Q: What surface does this nanobody cover on its target, the UPF0102 protein DDW79_02590 from Chloroflexota?

Target sequence: MGTKKQELGRWGEQVASDYLSQKGYEIIGRNIQTPHGEIDILASLEQTLIFIEVKTRTNTLYGDPENSITSRKLIHMEESAGYYIQNTEYTGTWQCDVIAILKLATKPHEIVHFENVIS

Starting nanobody: QVQLVESGGGSVQAGGSLRLSCAASGSSFRLPTMGWYRQAPGKQRELVAAIDVVGTPKYADFVKGRFTISRDNAKNTVYLQMNSLKPEDTAVYYCKAIDGGSGGSVPPQQYWGQGTQVTVSS

Predicted starting complex, target first:
């Protein structure tokens, strides 16, 4: 049972939500289910709808390739966003973002926000 | 489970104003799309105005700047300010909302209110 991983994921999503709010984003929803996967956070900024995936790690090695976004991951993100947009009849601008969080045992956590990862 | 309650309809003289409200209950999540449709006797229901999750409005051509849609996302409530009303605006006005699946629901659901009568006399 991956209880610690589930707790880490929930913590990371809350950290990301707080980060976004402090930067002026409006949080619209969290953990939105689609047939193509879960949208971790849905937010808006300046009338742009932003679909956010949160990745949380405890590894202290920086520059690890695991921070890279695979083509398959991008496809799943885009499909989930497309489903939401189609089924809510949204026709405005939108983008997909990734927020990567490194949880450190004895130091403040680190956040990296990758904007508009699909282009 | 979403229930839409319209209010603010009534009778007014041509050139007057009315403000419609539609409150959604039964959802703890923000509804992504809300809007107003109308239906006059013998006619098909038609879009008046809609507002999306980020607050961008859309209006039917016949509105021509006379109506303004807005929303209060915290209350899941949508408003339609109707100014310069004409007899042709006489209809039953219906609120529509789309759930969007924001509570883990799949597929999304569409909801309609019971309607509120707007009557504009010349």

A: It covers several strands, part of a helix and nearby loops, mixing hydrophobic and polar side chains. All structures and outcomes here are computed predictions, not measurements. Numbering is sequential along each chain, without an antibody scheme, and each trial modifies the best design so far, called the parent.

Q: The first trial makes the replacements G101S and P107L in CDR3. Gly101 grazes target Ile32 and Gln33, and Pro107 grazes target Tyr83. Would you keep the variant or drop it?

A: Drop it; predicted binding suffers badly. No reliable pose emerges, so the contacts offer no explanation.

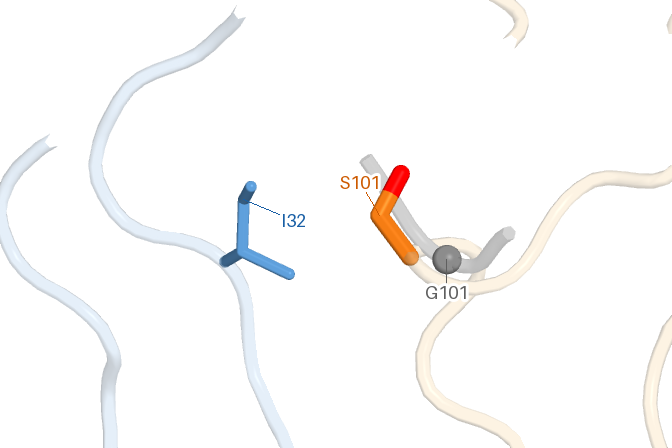
G101S beside target Ile32, with the old residue gray, the new one orange and the target blue. Only one of the repeated predictions is pictured each time, with dashes for its possible hydrogen bonds; the text goes by what most predictions agree on, which may be fewer bonds.

Q: Take T33G, G55P and K96H. Thr33 hydrogen-bonds to the backbone of target Thr88, Gly55 brushes target Gln47, and Lys96 forms a salt bridge with target Glu89. Gain, loss or neutral?

A: A large predicted loss. The nanobody's placement becomes uncertain. Removing those polar anchors could be responsible, as could proline's constraint on the CDR2 backbone.

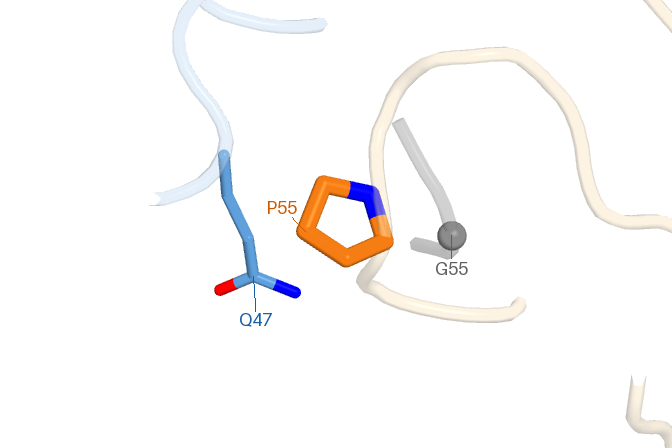
G55P near target Gln47, with the variant laid onto the parent's pose.

Q: Val53 rests against target Ile28, Leu49 and Tyr90, and Ile98 against target Thr88 and Glu89. Do V53F and I98L make a better or a worse binder?

A: A far worse one in the prediction, without a dependable pose. Both replacements stay hydrophobic, so shape may be the problem, perhaps a ring too bulky for the valine's space.

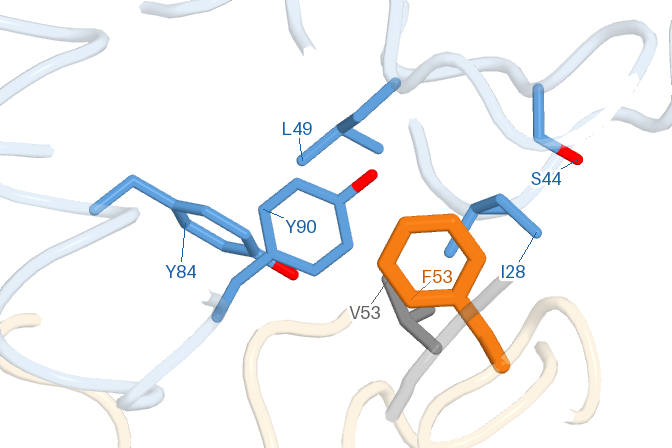
V53F among target Ile28, Leu49, Tyr84 and Tyr90.

Q: Val54 lies against target Ser44, Gln47, Leu49 and Tyr90, while Gly55 skims that glutamine. True or false: with V54A and G55Q, the nanobody no longer binds as well as the parent.

A: True; it is predicted to bind far less well. Its position is unresolved. Alanine may leave the patch underfilled, or the loop may need glycine's flexibility.

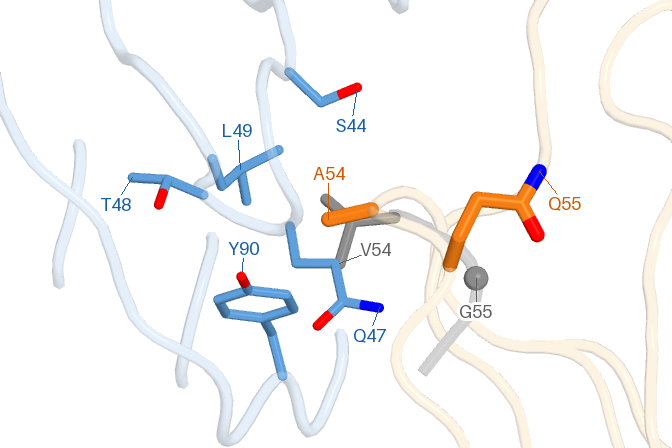
V54A and G55Q with target Ser44, Gln47, Leu49 and Tyr90.

Q: Consider D52E, V54P and G101R. Asp52 leans on target Tyr90, Val54 covers the patch around target Leu49, and Gly101 grazes target Ile32 and Gln33. Keep or drop?

A: Drop it; modelled binding falls sharply. No convincing complex forms. Proline might distort CDR2, but the longer charged side chains could also interfere.

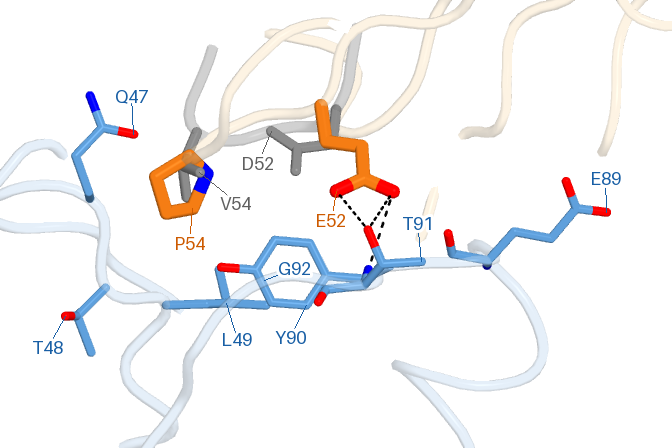
V54P and D52E near target Gln47, Leu49, Glu89 and Tyr90.

Q: How would you label R30H, T56L and G100N? Binder Arg30 lies against target Glu26 and Ile28, forming a salt bridge with the glutamate. Thr56 brushes target Gln47, and Gly100 brushes target Ile32, Tyr84 and Thr88.

A: A predicted loss. His30 only grazes Ile28, and Asn100 loses touch with Thr88. Leu56 settles against Gln47 and binder Gln110 gains a hydrogen bond to target Glu89, but these apparently cannot offset the missing salt bridge.

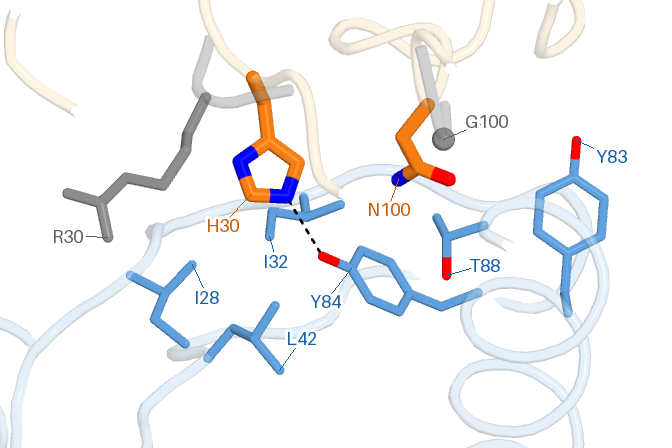
R30H and G100N with target Ile28, Ile32, Tyr84 and Thr88, the parent laid onto the new pose.

Q: Next come R30Q, S102V and P108V. Binder Arg30 pairs with target Glu26, Ser102 skims the target's own Arg30 and Ile32, and Pro108 sits against target Tyr83 and Asn87. Better or worse?

A: Worse, as modelled. Gln30 retains contact with target Ile28 but has no salt bridge, Val102 makes no lasting contact, and Val108 keeps only Asn87. Losing the charge pair plausibly contributes.

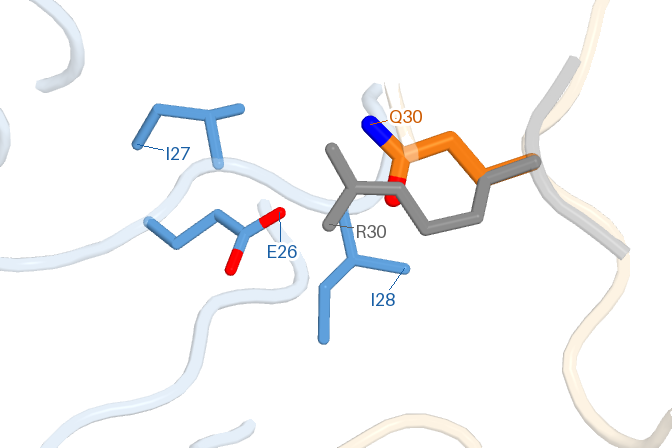
R30Q beside target Glu26, Ile27 and Ile28.

Q: Pro107 lightly touches target Tyr83, and Gln110 lightly touches target Glu89. True or false: P107S with Q110T weakens binding.

A: False; predicted binding is about the same, and the parent stays. Ser107 still grazes Tyr83, while Thr110 has no stable partner. The original contacts probably contribute little.

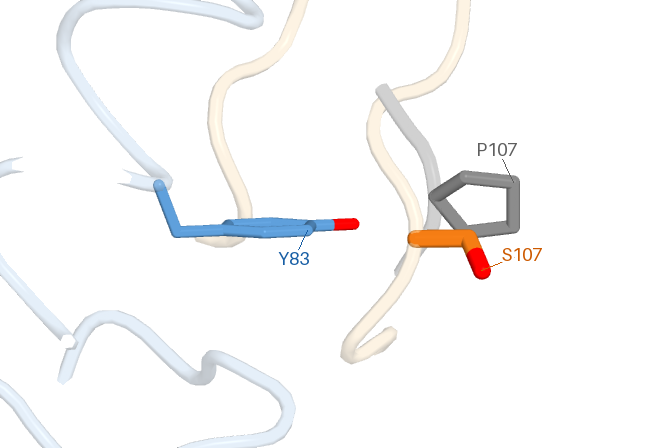
P107S beside target Tyr83.

Q: R30S and G101A replace the arginine paired with target Glu26 and the glycine skimming target Ile32 and Gln33. Would you keep this variant?

A: Drop it; predicted binding suffers greatly, and no pose is trustworthy. Serine cannot supply a salt bridge, though the alanine may also matter.

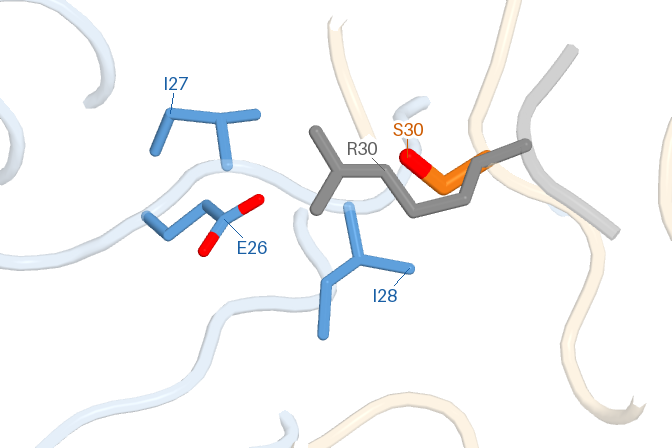
R30S beside target Glu26, Ile27 and Ile28.

Q: In CDR1, Phe29 has no lasting target contact, and Thr33 bonds to the backbone of target Thr88. Is F29W with T33K a gain, a loss or neutral?

A: A predicted gain, and this becomes the parent. Trp29 lies across target Ile28, Gly29 and Arg30, while Lys33 forms a salt bridge with target Glu89. Binder Arg30 adds a backbone-to-backbone hydrogen bond with Ile28. The broader ring and the complementary charge may both help.

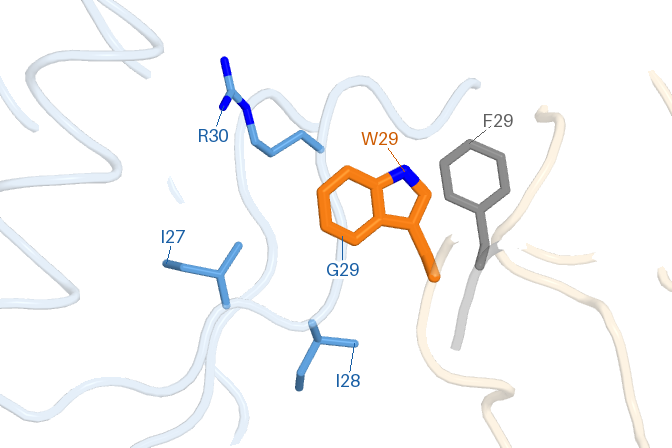
F29W with target Ile27, Ile28, Gly29 and Arg30.

Q: W29I, K33V and P108N change that tryptophan on the strand, that lysine at Glu89, and the proline resting on target Asn87. A better binder or a worse one?

A: Far worse by prediction, with no settled placement. Losing the ring and the positive charge could explain it, although Asn108 cannot be excluded.

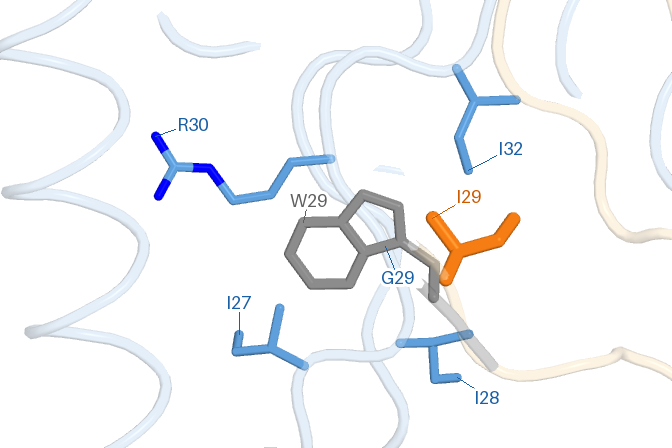
W29I near target Ile28, Gly29, Arg30 and Ile32.

Q: Pro32 nestles against target Tyr84 and Thr88, Gly100 grazes both, and Gly103 has no regular partner. True or false: P32L, G100E and G103D leave binding weaker than the parent's.

A: True; computed binding is much weaker. The pose is unreliable. Larger side chains might crowd the helix, and added negative charge may be unwelcome near target Glu89.

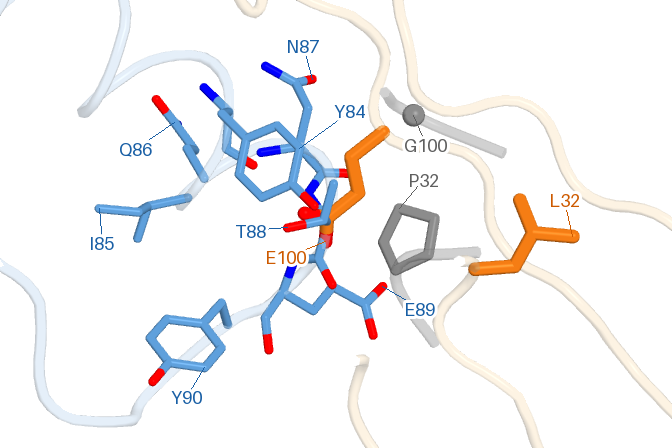
G100E and P32L near target Tyr84, Thr88 and Glu89, with the variant laid onto the parent's pose.

Q: Now V53I, G100F and Q110L. Val53 meets target Ile28, Leu49 and Tyr90, Gly100 skims target Tyr84 and Thr88, and Gln110 skims target Glu89. Keep or drop?

A: Drop it; predicted binding suffers severely. Ile53 keeps the same partners, Phe100 presses against target Ile32, Tyr83, Tyr84 and Thr88, and Leu110 makes no steady contact. Binder Arg30 loses its backbone bond to Ile28. Extra bulk may nudge CDR1 away from the strand, so added contact need not mean a better fit.

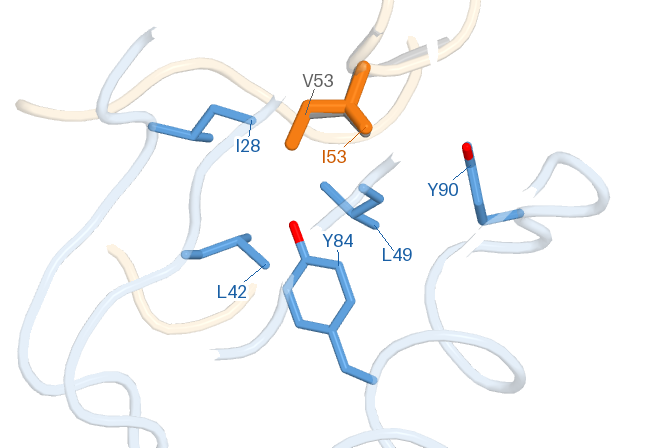
V53I among target Ile28, Leu49, Tyr84 and Tyr90.

Q: What label fits R30K, D52T and G101S? Binder Arg30 holds target Glu26 and Ile28, Asp52 meets target Tyr90, and Gly101 has no consistent contact in this parent.

A: A large predicted loss. Lys30 keeps the Ile28 contacts but not the salt bridge, Thr52 still meets Tyr90, and Ser101 stays free. Binder Asn73 and Gly104 gain hydrogen bonds to target Glu26 and Tyr83, respectively. However, binder Val53 leaves target Leu49 and Tyr90, and binder Thr56 loses its hydrogen bond to target Gln47. This suggests a shifted interface, and that positive charge alone may not substitute for arginine.

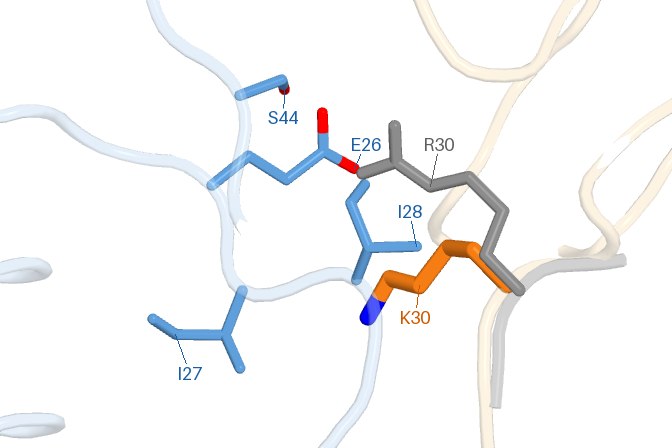
R30K with target Glu26, Ile27, Ile28 and Ser44.

Q: Trp29 covers target Ile28, Gly29 and Arg30, Lys96 currently lacks a steady partner, and Gln110 brushes target Glu89. Do W29F, K96R and Q110D make the binder better or worse?

A: Better, as predicted, and it becomes the parent. Arg96 forms a salt bridge with Glu89, binder Lys33 adds a hydrogen bond to that residue's backbone, and binder Val54 reaches target Ser44. Phe29 and Asp110 make no lasting contact, and binder Arg30 loses its backbone bond. The fuller engagement of Glu89 probably outweighs those losses.

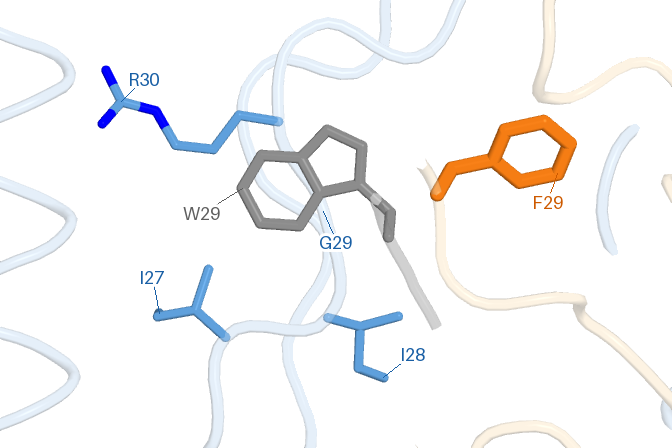
W29F with target Ile27, Ile28, Gly29 and Arg30.

Q: Lys33 and Arg96 both pair with target Glu89, and Gly101 grazes target Gln33. True or false: with K33T, R96K and G101N, binding falls below the parent's.

A: True; it is expected to fall a long way. No clear pose remains. Disrupting the charge pairs is a plausible cause, but the starting design has a defined interface with Thr33 and Lys96, so Asn101 is also suspect.

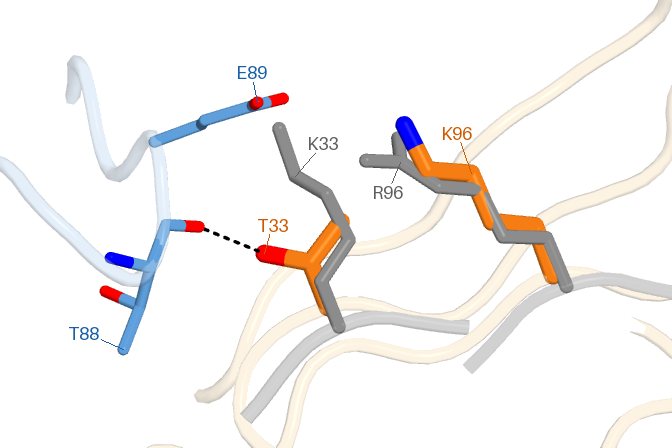
K33T and R96K beside target Thr88 and Glu89.

Q: Take F29W, P107V and P108F. Phe29 and Pro107 have no stable contacts here, while Pro108 rests on target Asn87. Keep or drop?

A: Keep it; predicted binding improves. Trp29 again covers target Ile28, Gly29 and Arg30, and Val107 grazes target Tyr83. Phe108 lies against target Tyr83, Tyr84 and Thr88, with a backbone hydrogen bond to Tyr83. Binder Gly101 gains a backbone-to-backbone bond with target Gln33. Binder Arg30 and Val106 add packing against target Glu26 and Thr34, respectively, while binder Val54 leaves target Ser44. Aromatic coverage of strand and helix likely helps, though no replacement is isolated.

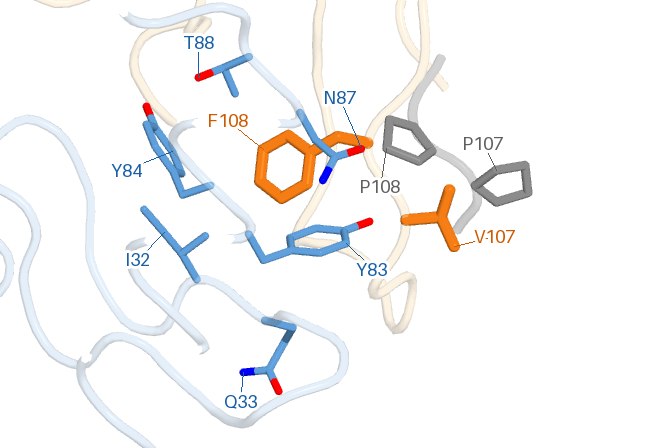
P108F and P107V with target Gln33, Tyr83, Tyr84, Asn87 and Thr88.

Q: Which design is best overall?

A: That one, which is predicted to bind far better than the start and has a confidently modelled interface. It carries F29W, T33K, K96R, P107V, P108F and Q110D.

Final sequence: QVQLVESGGGSVQAGGSLRLSCAASGSSWRLPKMGWYRQAPGKQRELVAAIDVVGTPKYADFVKGRFTISRDNAKNTVYLQMNSLKPEDTAVYYCRAIDGGSGGSVVFQDYWGQGTQVTVSS

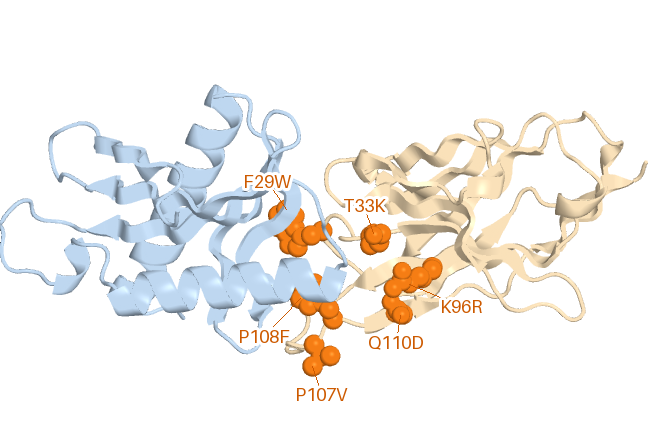
The whole final complex, with the target pale blue, the binder pale orange and side chains that differ from the start as orange spheres.

Q: What does this target want from a binder?

A: The predictions favor positive side chains facing its glutamates: binder Arg30 at target Glu26, and binder Lys33 and Arg96 at target Glu89. They favor aromatic cover, with Trp29 over the strand around target Ile28 and Phe108 against target Tyr83 and Tyr84. Compact Val53 and Val54 suit the patch around target Leu49 and Tyr90, while binder Pro32 and Ile98 pack near target Thr88.

They disfavor variants that replace binder Arg30, reshape those valines, or add side chains at binder Gly55, Gly100 or Gly101, whereas binder positions 107 and 110 appear more tolerant. Because the replacements always come in combination, each of these preferences is an inference.